# Binding a nanobody to the N-terminal helix of AsbD

An asparagine stood at the centre of this site, on a helix near the N-terminus of the petrobactin biosynthesis protein AsbD from Bacillales. Its side-chain amide can both donate and accept hydrogen bonds, making it a natural partner for the backbone of a nanobody loop.

Target sequence: MSRAEIMNIIYNILKNQIELSTITSFHEDARLNEDLYMDSVMILELILYLELNLGIDVPDEALIPTDFSTIGKLADFIERQQKQPLAEGLND

Starting nanobody (VHH): ELQLVESGGGLVQAGGSLTVSCAASGRTISNNAMGWSRQAPGKERELVAGINDDGFALYADSVKGRFTISRDNAKNTLYLQMNSLKPEDTAMYYCAATREGVVNFFPLSAYDYWGQGTQVTVSG

Co-folded model of the target and the binder:
Amino acid sequence: MSRAEIMNIIYNILKNQIELSTITSFHEDARLNEDLYMDSVMILELILYLELNLGIDVPDEALIPTDFSTIGKLADFIERQQKQPLAEGLND
Amino acid sequence: ELQLVESGGGLVQAGGSLTVSCAASGRTISNNAMGWSRQAPGKERELVAGINDDGFALYADSVKGRFTISRDNAKNTLYLQMNSLKPEDTAMYYCAATREGVVNFFPLSAYDYWGQGTQVTVSG
Repeated sequence: MSRAEIMNIIYNILKNQIELSTITSFHEDARLNEDLYMDSVMILELILYLELNLGIDVPDEALIPTDFSTIGKLADFIERQQKQPLAEGLND
Repeated sequence: ELQLVESGGGLVQAGGSLTVSCAASGRTISNNAMGWSRQAPGKERELVAGINDDGFALYADSVKGRFTISRDNAKNTLYLQMNSLKPEDTAMYYCAATREGVVNFFPLSAYDYWGQGTQVTVSG
């Protein structure tokens, strides 16, 4: 899944599921709390929607780190989960 | 009845810049996501940029940082600014629009309205 596809999915969840009133401020550098006015409950809801829609697991240790502070850092995290090295295939 | 007509294509030197335009007519595009695709000789068509009515823009990795999509509501017109052009950017460039209410606008399959295309050729 490309970064553009990931960004589109994040945008759609925020716009259509969460109905974020600050959606016009959506950018890679937008801070979830300070720029989009998302509190920790809304951020957790976003993460849960992403887990369900993408089939990824967010480890408990990753809750509320700087990796989830901006839209771009969230997209980076998702890319890493999906772009997991082909080590499983290469080791065969 | 939405009609899309591209213009501004041509020959440009590698490293140069070019802006292509898409004039929409028939009805408003204010509620549509809009996009630019390209097709190079021997390659499949690919979406290079898309923009929705809120101004949220997406880019293919191959053009990110070099291309900028924008729209002008007063002129009912879509633009693609292409900078740092490479020979690999040589293609027929097509303007496209979704139907109203489409939220997933990055797949080519989201686009129902298409222009005839404008040729961009990058030499060098």

All structures and changes in binding described here were computed by a predictive model, and none was measured. Numbering is sequential along each chain, with no antibody scheme applied. Residues belong to the nanobody unless labelled as the target's.

That asparagine, target N8, initially formed hydrogen bonds with the CDR3 backbone at V103 and F105, while F106 lay against target A4. In CDR2, N52 and D54 hydrogen-bonded to target Y11, D54 made a salt bridge with target K15, and F56 and L58 supplied nonpolar contacts. Framework K64 paired with target E28 but also sat near the like-charged target R3.

## The phenylalanines facing target A4 and Y11

Step 1 introduced F106L in CDR3, and predicted binding was greatly diminished. The ring had rested on target A4, and with leucine the nanobody could not be placed confidently. An alanine leaves room on a helix surface, and the shorter leucine may have covered that space poorly.

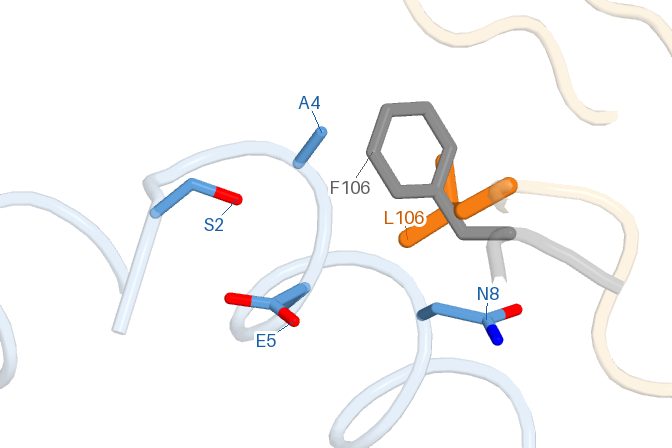
F106L is shown beside target A4, E5 and N8, with the old side chain in gray, the new one in orange and target residues in blue. Only one of the repeated predictions is pictured each time, with dashes for its possible hydrogen bonds; the text counts only contacts that most of the models share.

Step 2 paired F56P with F106E; relative to the starting design, modelled binding deteriorated sharply. F56 had lain against target M7, Y11 and F26, and the variant had no reliable pose. Proline constrains the backbone and glutamate brings charge to a nonpolar contact, so either could have been responsible.

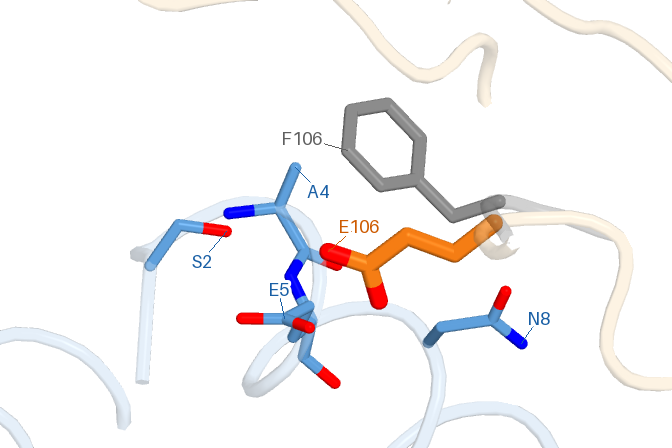
F106E, laid onto the earlier design's pose, is shown near target A4, E5 and N8.

In step 3, F56E with V103N greatly weakened predicted affinity. The contacts of F56 and the packing of V103 against target N12 gave way to an uncertain placement. Both substitutions made a nonpolar side chain polar, and their effects could not be separated.

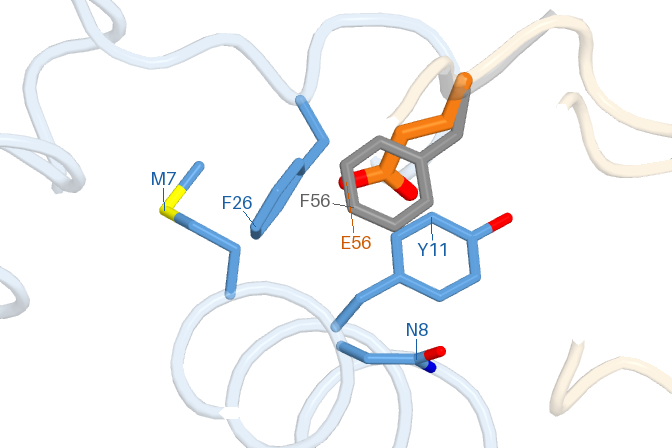
F56E, overlaid on the earlier pose, is shown with target M7, Y11 and F26.

## CDR3 along target N12 and E5

Step 4, V103K with N104H, was predicted to enhance affinity over the starting design. Position 103 kept its backbone hydrogen bond to target N8 and exchanged its packing on target N12 for a backbone hydrogen bond. Where N104 had only grazed the helix, H104 lay against target I9 and hydrogen-bonded to target N12. A better polar match probably helped, though neither substitution was tested alone. Both were carried forward.

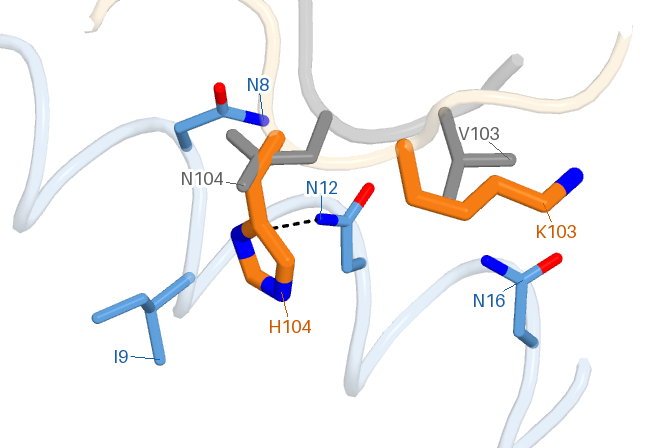
V103K and N104H are shown with target N8, I9, N12 and N16.

Step 5 made P107S, and computed binding was enhanced. The proline had brushed target E5, and the serine made no consistent contact, so contacts did not explain the gain. Removing proline's backbone restraint may have let CDR3 settle more comfortably. S107 joined the best design so far.

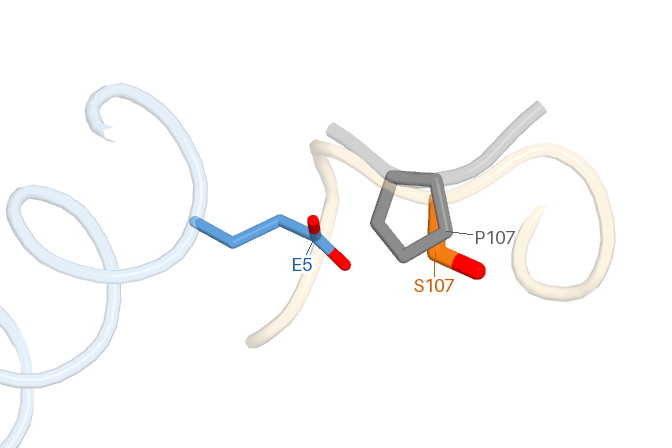
P107S is shown beside target E5.

## The helix face around target A4, M7 and N8

Step 6 combined L58V and Y59F in CDR2; relative to the best design so far, predicted binding deteriorated severely. L58 had spanned target A4, M7 and N8, whereas Y59 had scarcely reached target A4. No dependable pose remained. The shortened side chain at 58 was the likelier cause, though this pair could not establish that.

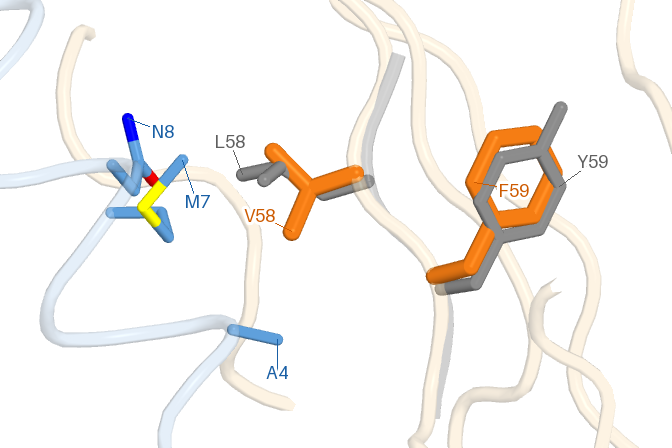
L58V and Y59F are shown with target A4, M7 and N8.

In step 7, F56R with L58I weakened modelled affinity by a wide margin. F56 had been resting on target Y11 and F26, beside the patch covered by L58, and the variant could not be positioned reliably. Arginine put charge at an aromatic contact, and isoleucine moved a branch closer to the backbone. Either might have spoiled the fit.

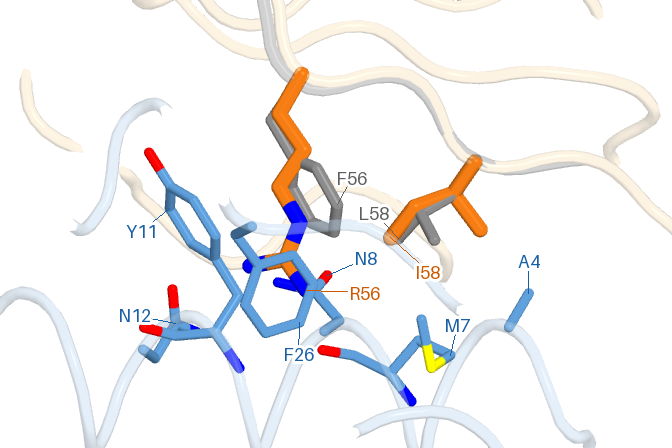
F56R and L58I, laid onto the earlier pose, are shown with target A4, M7, N8, Y11 and F26.

Step 8, F106D, was predicted to reduce affinity greatly compared with the best design so far. F106 had covered target A4 and by now also made a backbone hydrogen bond to target N8. Aspartate gave no convincing complex, plausibly because it offered little nonpolar surface and brought negative charge near target E5.

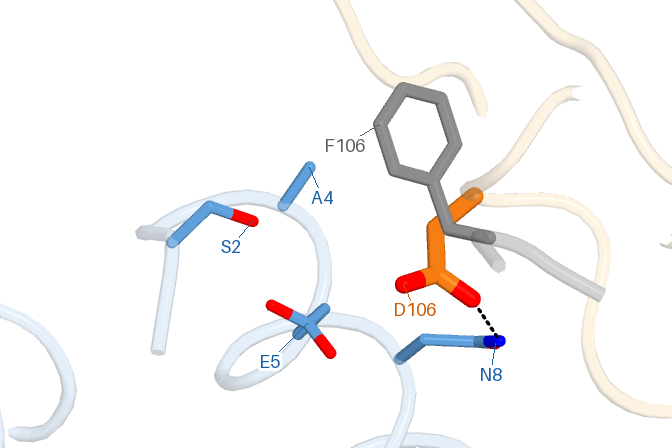
F106D is shown near target S2, A4, E5 and N8.

Step 9 introduced L58Y and K103T, and expected binding was much diminished. The packing of L58 and the backbone hydrogen bonds of K103 could no longer be traced with confidence. Tyrosine may have been too bulky beside target M7, or the branched threonine may have disturbed the CDR3 backbone.

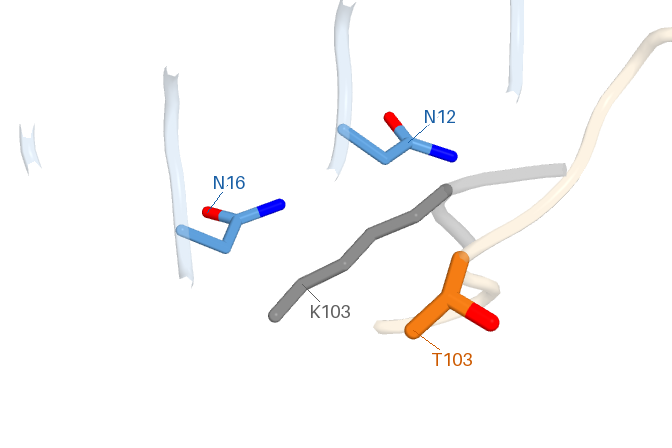
K103T, overlaid on the earlier pose, is shown with target N12 and N16.

## The edge of the site at target N16

Step 10 tried K103R; relative to the best design so far, modelled binding persisted essentially unchanged. Arginine kept the backbone hydrogen bonds to target N8 and N12 and also reached target N16. That added contact brought no clear benefit, suggesting that the backbone mattered more here than the tip of the side chain. K103 was retained.

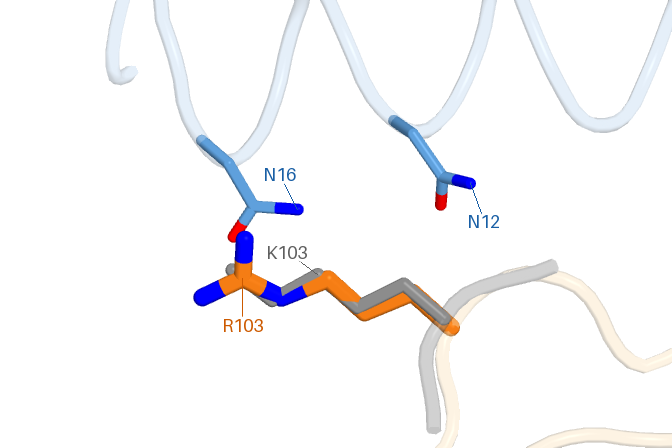
K103R is shown beside target N12 and N16.

## The two loops around target N8 and Y11

In step 11, F106V severely weakened predicted affinity. In place of the contacts with target A4 and N8 there was only an uncertain pose. Valine is hydrophobic but short and branched, so this result, like that for leucine, suggested that position 106 needed reach and a suitable shape as well.

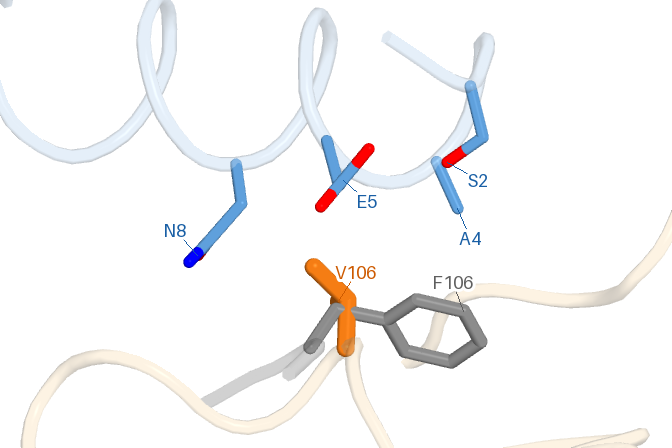
F106V is shown with target A4, E5 and N8.

Step 12, N52Y with F105M, was predicted to reduce affinity far below that of the best design so far. N52 had by then only skimmed target Y11, while F105 had both lain against target N8 and hydrogen-bonded to it through the backbone. The variant had no trustworthy placement. Crowding at 52 and loss of the ring at 105 were both possible causes.

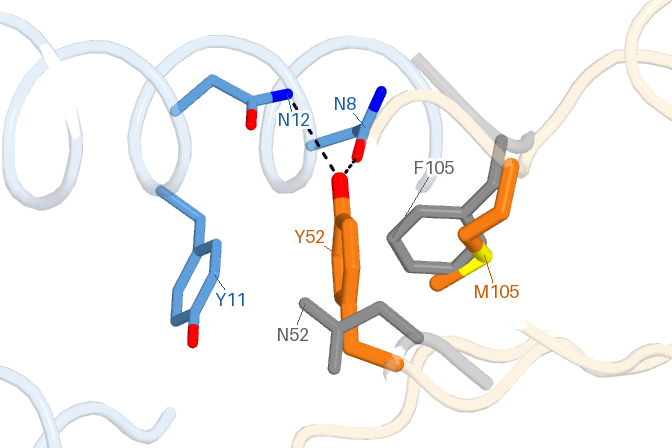
N52Y and F105M are shown with target N8, Y11 and N12.

Step 13 introduced N52L and F106M, and computed binding was enhanced. L52 settled against target Y11, which the asparagine had hardly touched. M106 kept the contact with target A4 and the backbone hydrogen bond to target N8, and extended its packing to target E5 and N8. Meanwhile, L58 lost contact with target A4.

Leucine suits the nonpolar face of a tyrosine ring, and the long, unbranched methionine may have followed the helix in a way that leucine and valine at 106 could not. The gain belonged to the pair, and both substitutions were carried forward.

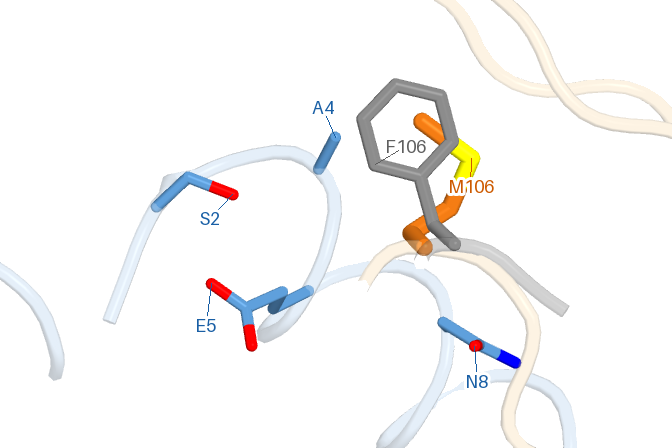
F106M is shown near target S2, A4, E5 and N8.

Step 14 paired F105T with M106Y; relative to the best design so far, predicted binding deteriorated steeply. Both original residues had held target N8 through packing and backbone hydrogen bonds, and their replacements yielded no reliable arrangement. Threonine may have covered too little surface, or the rigid, hydroxyl-bearing ring of tyrosine may have fitted poorly.

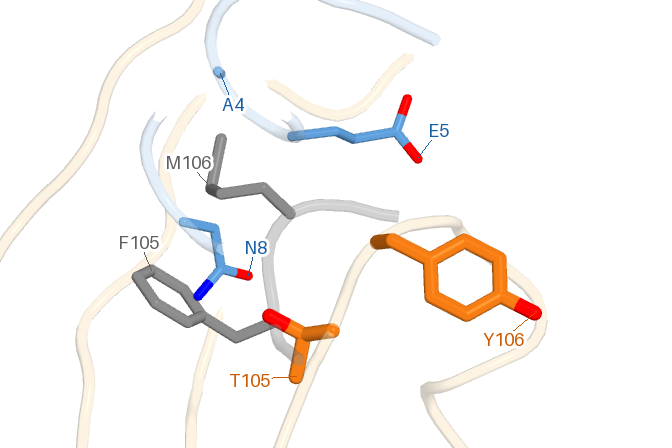
F105T and M106Y, laid onto the earlier pose, are shown with target A4, E5 and N8.

In step 15, F56L with M106A greatly weakened expected affinity. F56 had met target Y11 and F26, and M106 had stretched across target A4, E5 and N8. With both side chains made smaller, the pose became doubtful, perhaps through lost packing in either loop or both.

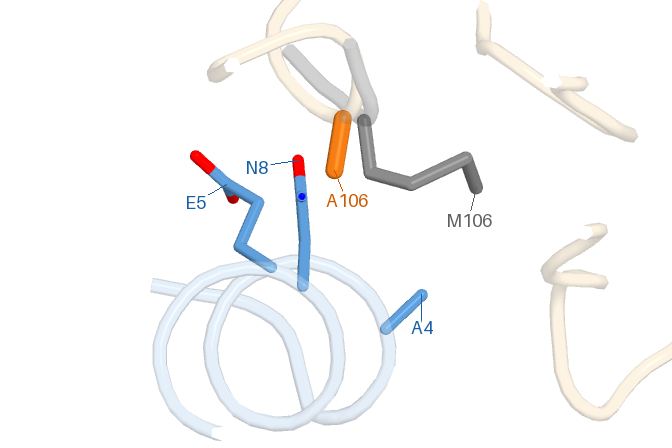
M106A, overlaid on the earlier pose, is shown with target A4, E5 and N8.

## The contacts at target E5 and M7

Step 16, S107P, was predicted to reduce affinity sharply compared with the best design so far. S107 had come to rest against target E5, and restoring proline left the complex poorly defined. This agreed with step 5 and supported the inference that proline restricted CDR3 unfavourably.

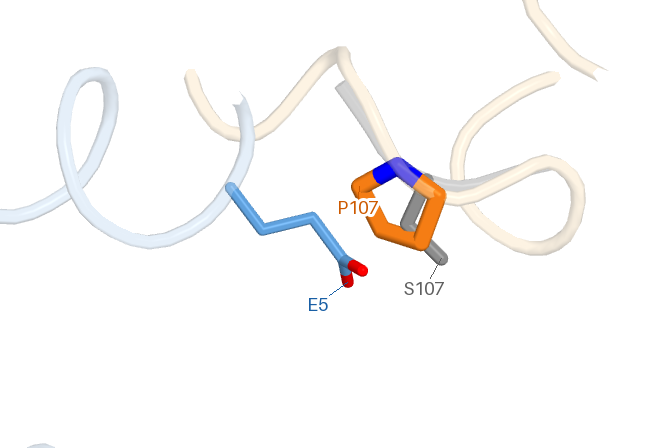
S107P, laid onto the earlier pose, is shown beside target E5.

Step 17 made L58V alone, and modelled binding was greatly diminished. L58 had still been touching target M7 and N8, whereas the valine variant could not be placed with confidence. Valine, one carbon shorter, probably fell short of the helix. This substitution could therefore have accounted for the loss in step 6 without Y59F.

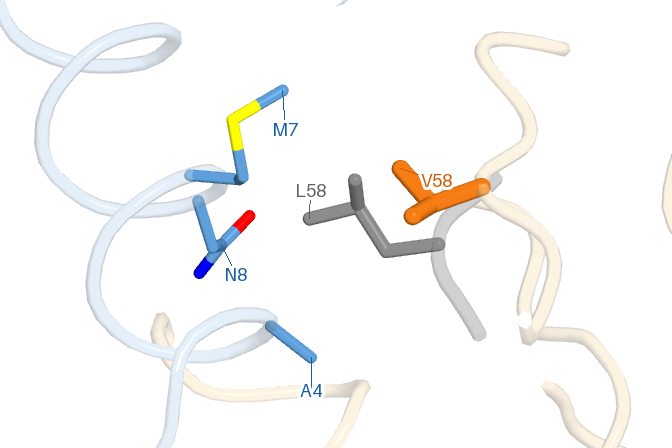
L58V is shown with target A4, M7 and N8.

## The interface as a whole

The best design overall came from step 13 and carried N52L, V103K, N104H, F106M and P107S. Its predicted binding was far better than that of the start, although confidence in the modelled interface was only moderate.

Final nanobody: ELQLVESGGGLVQAGGSLTVSCAASGRTISNNAMGWSRQAPGKERELVAGILDDGFALYADSVKGRFTISRDNAKNTLYLQMNSLKPEDTAMYYCAATREGVKHFMSLSAYDYWGQGTQVTVSG

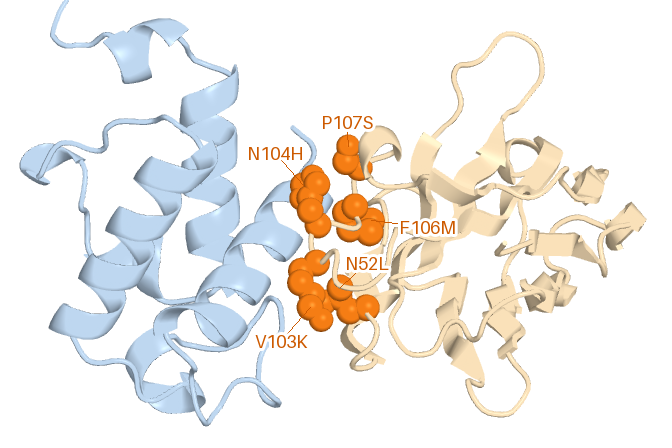
The whole final complex is shown with the target in pale blue, the nanobody in pale orange and the side chains that differ from the start as orange spheres.

The predictions favoured a CDR3 whose backbone hydrogen-bonded to target N8 from positions 103, 105 and 106, and to target N12 from 103. Lysine and arginine served about equally at 103. Histidine at 104 came with a gain, although it was not among the final contacts. The preferred loop continued with phenylalanine at 105, a long nonpolar side chain at 106 (methionine, in company with L52) and serine at 107.

In CDR2, they favoured leucine at 52 against target Y11, phenylalanine at 56 against target Y11 and F26, and leucine at 58 against target M7 and N8. The case for F56 and F105 rested on paired substitutions, and the salt bridges from D54 to target K15 and K64 to target E28 were never tested. The clearest things to avoid, each predicted to be costly on its own, were leucine, valine or aspartate at 106, valine at 58 and proline at 107.